Scientist: The site on pectinesterase from Gossypium australe mixes strand backbone, which needs hydrogen-bond partners, with greasy side chains and acidic loops. How does a minibinder satisfy all three?

The target sequence: MPNLTFDGTAKQYGTVDSATLITESSYFVGANLNIVNTAPRPDGKMVGAQAVALRVSGDRSAFYNCKIIGFQDTLCDDRGNHFFKDCHIRGTVDFIFGSGTSLYLLLIFSMHEIL

The starting binder, 94 residues long: EVLMNIKINVPTKGGRKRITFELDRDDDELYLNVTIEDEDGDEIDEEEYEFDADDDESRLIKVPLDDDDLYLRISLRNGSLSPFEQITEEEYNQ

Predicted starting complex, target first:
């Protein structure tokens, strides 16, 4: 299954517009999506290195069997109530942020190897 | 009434493109607008799809891009689009 890919960073576009997929409507349901931000791993000194894969702002959104892949700020859980089931979320230690409330069922959660 | 609004950013040889999917309801019809904007925010392509809000159906959609086309399945159930799924070119051509 092909990936939805983008390599945007906050330095280039601001955090919101760095995102590969942005969902703003309520009741959105995504299934079988591979959502990837391919911007390189930050070195810890770069300003604006945030690179969002998925920004979810719509209330009552749900995602099933999706991959959400990046490094820093990978999932922006912006606002609203969200549900993730059978999803793979991969990033660095600080990769989910925002003011949203999310329920995660059968989540595979992984962290990139530190090199 | 706006029922769905999502945006996808895609890198292409012609620069970044932004694809906006907006679903609006007008009485018993649903209209899906798929808009492509360039990096400057200028609209360079637009397609509209109509659905009968009272029917359950799936629609296969192709979004043409410079390098690779994006293929999607959008399913209408009980007047709502769910789920929004990415598919392969092979699935689209069946």
């Amino acid at each position: 299954m092909p990936n939805l890919t983008f390599d945007g960073t906050a330095k280039q576009y601001g955090t919101v517009d760095s995102a590969t997929l942005i969902t703003e409507s309520s009741y959105f349901v995504g299934a079988n999506l591979n959502i990837v931000n391919t911007a390189p791993r930050p070195d810890g000194k770069m300003v604006g290195a945030q690179a969002v894969a998925l920004r979810v702002s719509g209330d009552r959104s749900a995602f099933y069997n999706c991959k959400i892949i990046g490094f820093q700020d990978t999932l922006c859980d912006d606002r609203g109530n969200h549900f993730f089931k059978d999803c793979h979320i991969r990033g660095t230690v600080d990769f989910i942020f925002g003011s949203g409330t999310s329920l995660y069922l059968l989540l595979i959660f992984s962290m990139h190897e530190i090199l | 009434e706006v029922l769905m609004n999502i945006k996808i950013n895609v890198p292409t040889k012609g620069g970044r493109k932004r694809i906006t999917f907006e679903l609006d309801r007008d009485d018993d019809e649903l209209y899906l607008n798929v808009t492509i904007e360039d990096e400057d925010g200028d609209e360079i392509d637009e397609e509209e799809y109509e659905f009968d809000a009272d029917d359950d159906e799936s629609r296969l959609i192709k979004v043409p891009l410079d390098d690779d086309d994006l293929y999607l399945r959008i399913s209408l159930r009980n007047g709502s689009l769910s789920p929004f799924e990415q598919i392969t070119e092979e699935e689209y051509n069946q």

Colleague: The structures and binding changes are all computed, and none has been checked by experiment. At the start, binder strand 1 pairs with the target's backbone between Thr20 and Ser25, and strand 7 pairs with target Val29 and Ala31. From strand 2, Arg18 forms a salt bridge with target Asp17. Each variant is compared with the working design, the best up to that point.

Scientist: What does K7N/E85L do?

Colleague: It is predicted to bind much more weakly, with no reliable pose. In strand 1, Lys7 pairs with target Ile22 and forms a salt bridge with Glu24, which neutral asparagine cannot do. In strand 7, Glu85 rests on target Ala31. Either substitution could be responsible.

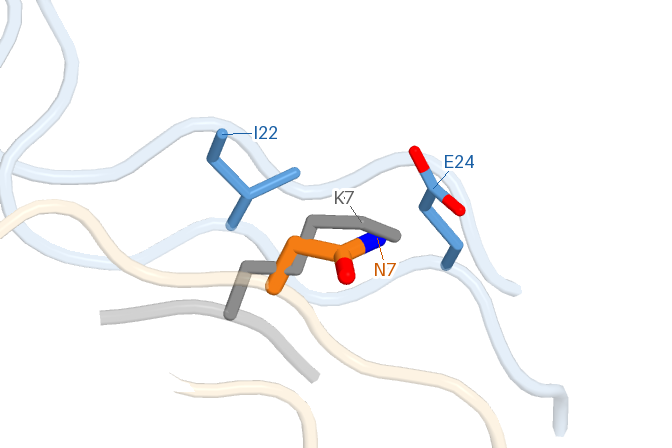
K7N overlaid on the earlier pose near target Ile22 and Glu24, with the old side chain gray, the new one orange and target residues blue. In every panel, a dashed line is a polar contact in that particular model; the text goes by what most predictions agree on, which may be fewer bonds.

Scientist: And I8L/V10H, both in strand 1?

Colleague: Predicted binding is about the same. Ile8 touches only target Leu21, while leucine, branching farther from the backbone, also reaches Leu4 and Thr20. His10, like valine, only grazes target Thr5 and Phe6, and binder Arg16 loses target Tyr13. The starting design stays.

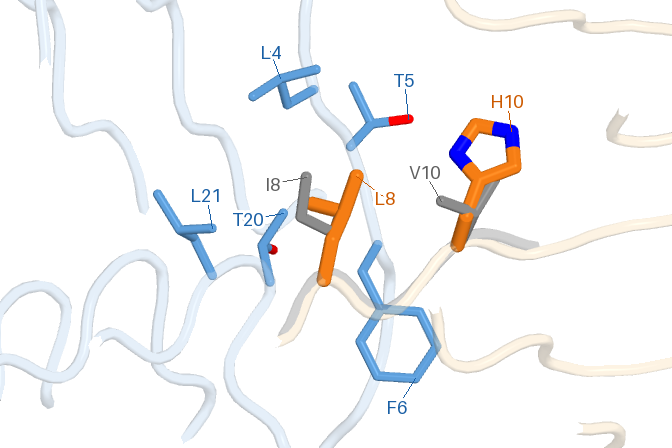
I8L/V10H beside target Leu4, Thr5, Phe6, Thr20 and Leu21.

Scientist: How about P83E/E85S in strand 7?

Colleague: This variant is predicted to bind more tightly and becomes the working design. Both positions still lie against target Ala31, and binder Leu81 gains contact with target Phe28. Removing proline frees a backbone NH and may let the strand settle better, though neither substitution is isolated.

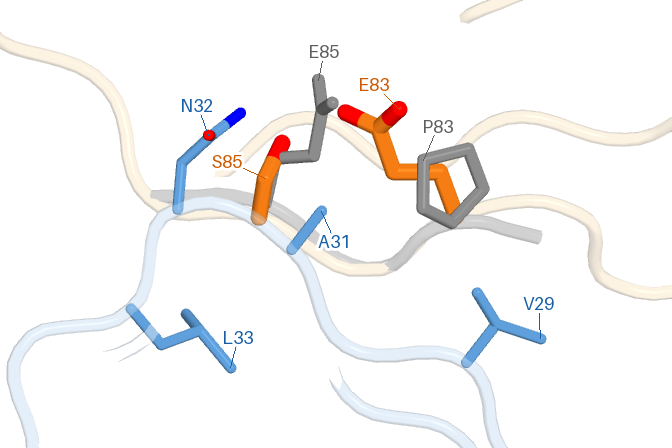
P83E/E85S near target Val29, Ala31, Asn32 and Leu33.

Scientist: What follows from E83H/F84D in that strand?

Colleague: Much weaker binding is predicted, and the pose becomes uncertain. Glu83 touches target Ala31, while Phe84 covers target Phe28 and Leu33 and pairs with Val29 and Ala31. Aspartate would put a charge against that greasy patch, a plausible cost, although histidine may contribute.

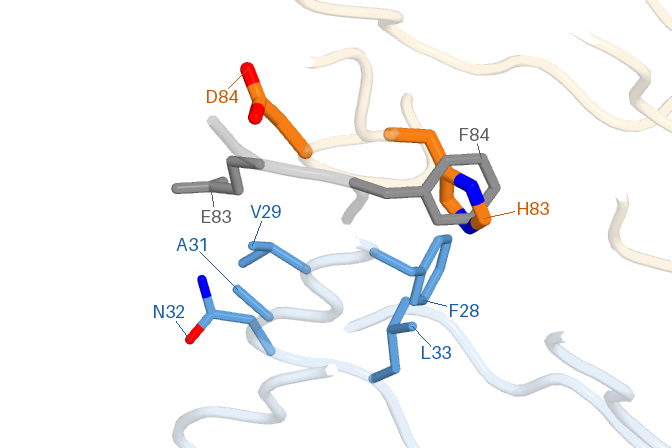
E83H/F84D with target Phe28, Val29, Ala31, Asn32 and Leu33.

Scientist: Where does P11F/R16P land?

Colleague: About level with the working design in predicted binding, so it is not kept. In strand 1, Phe11 retains proline's contact with target Phe6, reaches Asp7 and adds a backbone hydrogen bond to Thr5. In strand 2, Pro16 largely gives up arginine's contact with target Phe6. Gain and loss may cancel.

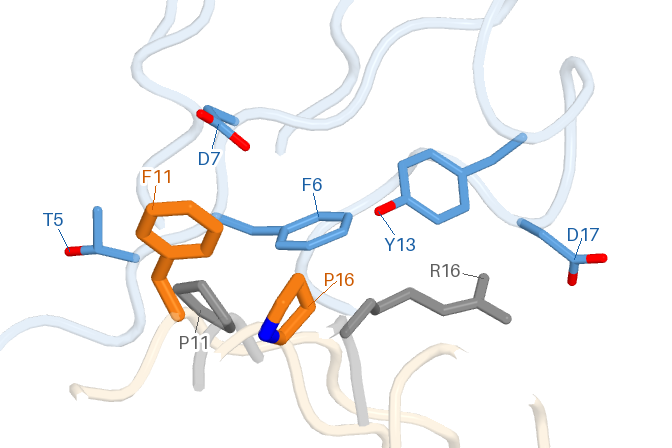
P11F/R16P around target Thr5, Phe6, Asp7, Tyr13 and Asp17.

Scientist: What about N9W/E83Y/Q86K?

Colleague: It is expected to bind far more weakly, without a dependable pose. Asn9 in strand 1 touches target Phe6 and hydrogen-bonds to the backbone of Asp17, Ala19 and Thr20. Bulky tryptophan probably cannot reproduce that network. But strand 7 changes too, where Glu83 meets target Ala31 and Gln86 meets Pro2 and Leu4.

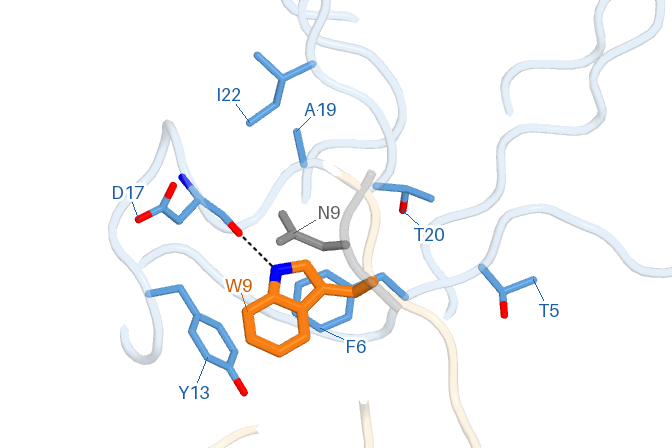
N9W among target Phe6, Asp17, Ala19 and Thr20.

Scientist: And N5R/L81I/I87Q?

Colleague: The prediction is essentially unchanged, and the working design stands. Arg5 in strand 1 keeps asparagine's backbone bonds to target Glu24 and Ser25 and adds packing on Glu24. Ile81 loses leucine's contact with target Phe28, while loop position 87 remains at the fringe of target Pro2.

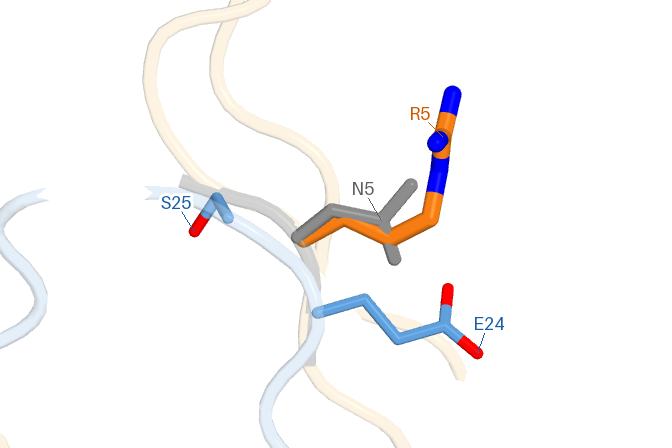
N5R next to target Glu24 and Ser25.

Scientist: How does L3Q/M4I fare, early in strand 1?

Colleague: Predicted binding is far weaker, and no trustworthy pose emerges. Leu3 only brushes target Ser25 and Ser26, whereas Met4 lies on target Phe28. Branched isoleucine may fit that ring less well than flexible methionine, but the contacts cannot settle the cause.

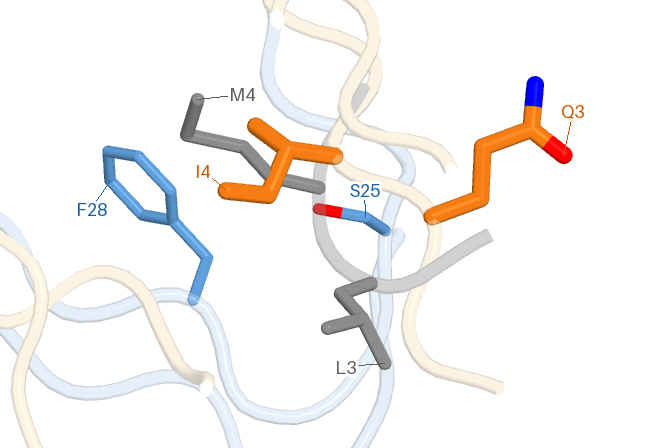
L3Q/M4I near target Ser25 and Phe28.

Scientist: What happens with V10H/P11L, farther along?

Colleague: Tighter binding is predicted, and both substitutions carry forward. Unlike the peripheral valine, His10 packs against target Leu4 and Thr5 and hydrogen-bonds to the Thr5 backbone. Leu11 trades proline's contact with target Phe6 for a backbone bond to Thr5, and binder Arg16 gains a salt bridge with target Asp7. V10H appeared earlier without a gain, so its value may depend on its neighbors.

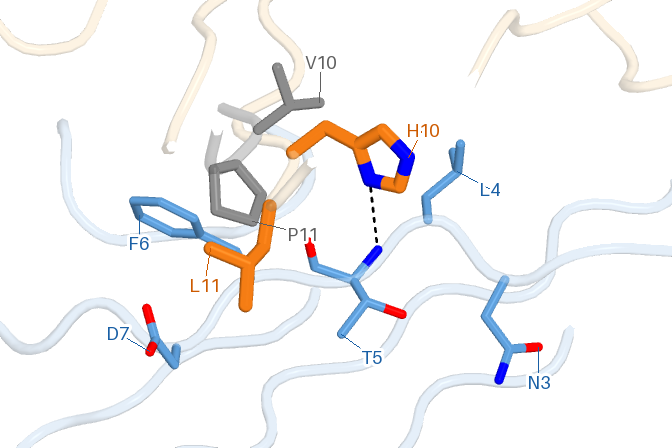
V10H/P11L along target Asn3 through Asp7.

Scientist: And N5D/I6L in the same strand?

Colleague: Modeled binding holds roughly steady, so neither is adopted. Leu6 covers target Leu21, Thr23 and Phe28 just as isoleucine does. Asp5 keeps the backbone bonds but brings negative charge near target Glu24, whose salt bridge with binder Lys7 disappears. Charge pairing here seems to matter little.

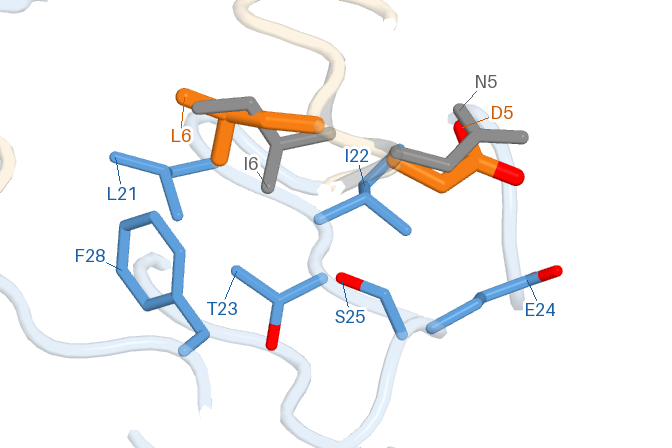
N5D/I6L facing target Leu21 through Ser25 and Phe28.

Scientist: What does N5V/I6V/N9D give?

Colleague: A variant predicted to bind much more weakly, with no convincing pose. Val5 could in principle keep the backbone bonds, but Val6 has less reach toward target Leu21 and Phe28. Asp9 lacks asparagine's side-chain hydrogen donor and would sit near acidic target Asp17. These possible costs cannot be separated.

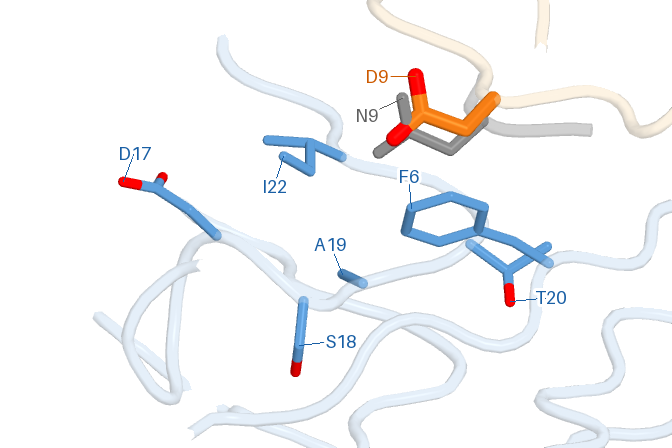
N9D beside target Phe6, Asp17, Ala19 and Thr20.

Scientist: How about N5I/F84L/Q86R?

Colleague: This one is predicted to bind far more weakly. Ile5 still pairs with target Glu24 but loses Ser25, and binder Ile6 leaves target Leu21. Leu84 keeps phenylalanine's partners, and Arg86 adds a hydrogen bond to the backbone of target Asn3. Loosening of strand 1 may contribute, but the contacts explain little of so large a drop.

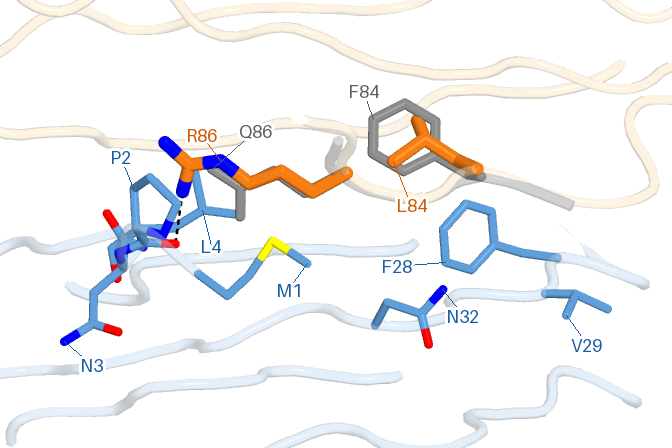
F84L/Q86R near target Pro2, Asn3, Phe28 and Val29.

Scientist: And K7D/E83L?

Colleague: There is no appreciable change in predicted binding, and the working design stays. Binder Asp7 still pairs with and packs on target Ile22, though the salt bridge to Glu24 is gone. Leu83 touches target Ala31 as glutamate does. With minor contacts shifting elsewhere, the bridge looks dispensable, so its loss alone is unlikely to explain K7N/E85L.

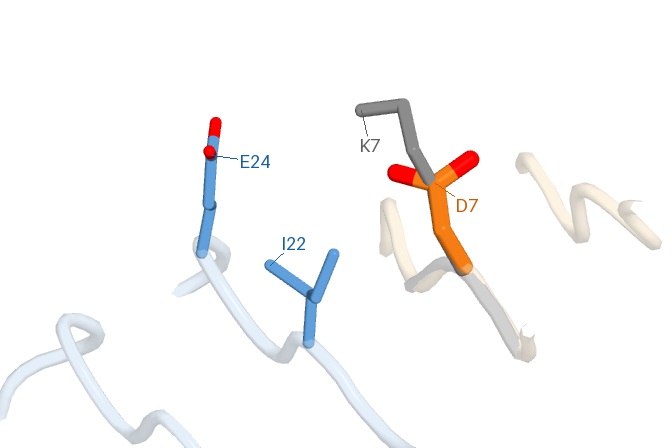
K7D with target Ile22 and Glu24.

Scientist: What comes of H10F/R16K/E39L?

Colleague: Binding is expected to be much weaker, and the pose is unresolved. Phenylalanine lacks the ring nitrogens with which His10 can bond to target Thr5. Lysine may not match Arg16 in engaging target Phe6, Asp7 and Tyr13 together, although proline was tolerated there earlier. Loop residue Glu39 hardly reaches target Tyr13. No single culprit is established.

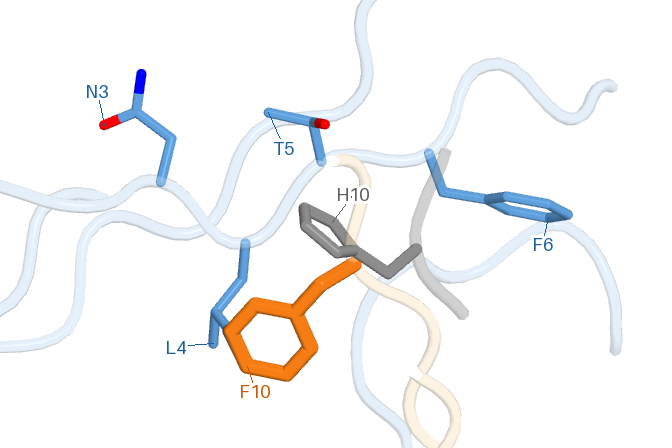
H10F beside target Asn3, Leu4, Thr5 and Phe6.

Scientist: And I8L/L11P/S82T?

Colleague: It is predicted to bind more tightly and becomes the working design. Leu8 extends from target Leu21 to Leu4 and Thr20. Restored Pro11 exchanges the bond to target Thr5 for packing on Phe6. In strand 7, Thr82 makes a backbone hydrogen bond to target Asn32, where serine only skimmed Val29. His10 loses its bond to target Thr5, and Arg16 its salt bridge. Since I8L/V10H was neutral earlier, the gain probably depends on the combination.

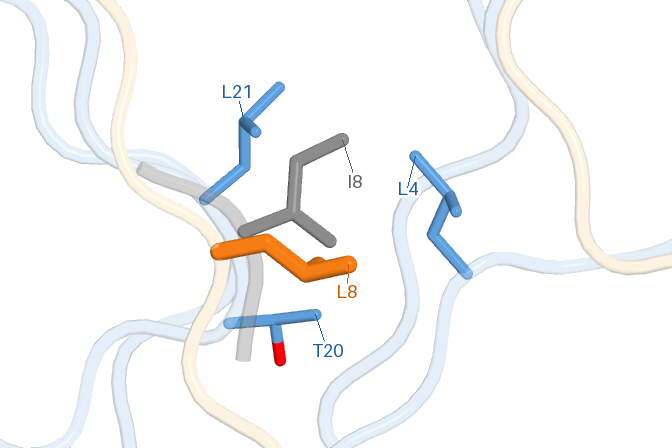
I8L against target Leu4, Thr20 and Leu21.

Scientist: What about L8F/N9G/E39L?

Colleague: Much weaker binding is predicted, with no credible pose. Phenylalanine may crowd the space Leu8 fills among target Leu4, Thr20 and Leu21. Glycine removes the Asn9 side chain from target Phe6 and Ala19 and could make the strand floppier. Glu39 is peripheral, but its replacement cannot be excluded as a cause.

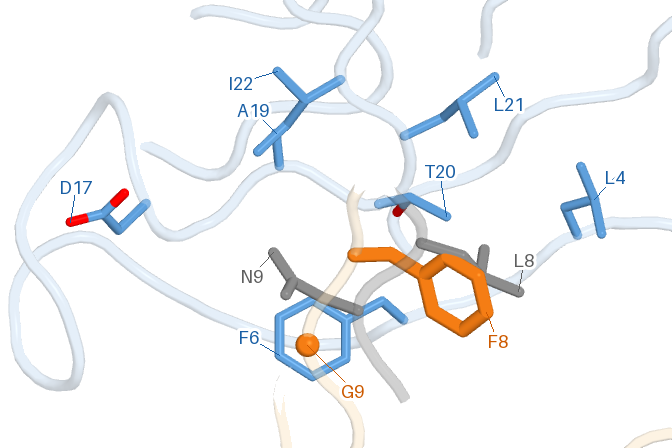
L8F/N9G overlaid on the earlier pose near target Leu4, Phe6, Ala19, Thr20 and Leu21.

Scientist: Which design is best overall?

Colleague: The one carrying I8L/V10H/S82T/P83E/E85S, predicted to bind far more tightly than the start: EVLMNIKLNHPTKGGRKRITFELDRDDDELYLNVTIEDEDGDEIDEEEYEFDADDDESRLIKVPLDDDDLYLRISLRNGSLTEFSQITEEEYNQ

Its pose is modeled with confidence, and strand 7 has shifted register. Leu81 now takes Phe84's former place, pairing with target Val29 and Ala31 and covering Phe28 and Leu33, while Phe84 lies on target Leu4 and Leu21.

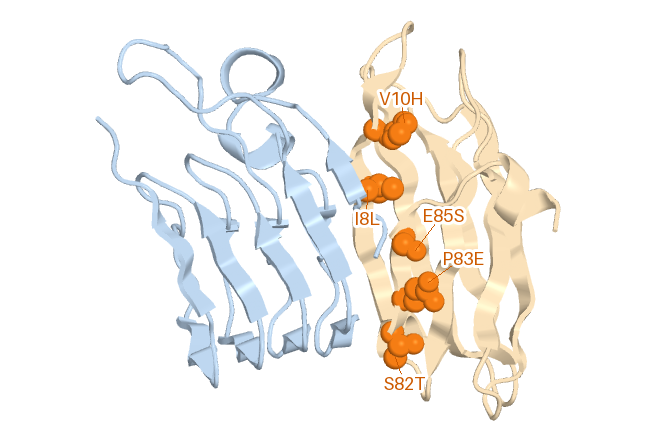
The final complex, with the target pale blue, the binder pale orange and side chains that differ from the start as orange spheres.

Scientist: So what does this target want from a binder?

Colleague: The predictions favor two paired strands with hydrophobic side chains covering target Leu4, Leu21, Phe28 and Leu33. On the binder, that means methionine at 4, isoleucine or leucine at 6 and 8, leucine at 81 and phenylalanine at 84. They also favor asparagine at 9, bonding to the target's backbone, since every variant replacing it is predicted to bind much more weakly. Pro11 and Arg16 cover target Phe6, and Arg18 meets target Asp17. Binder positions 5 and 7 supply backbone bonds and tolerate either charge.

The predictions argue against charge on the greasy patch, shrinking the side chain at 6 or 84, and aromatic bulk at 8 or 9. Each warning is an inference from substitutions made together.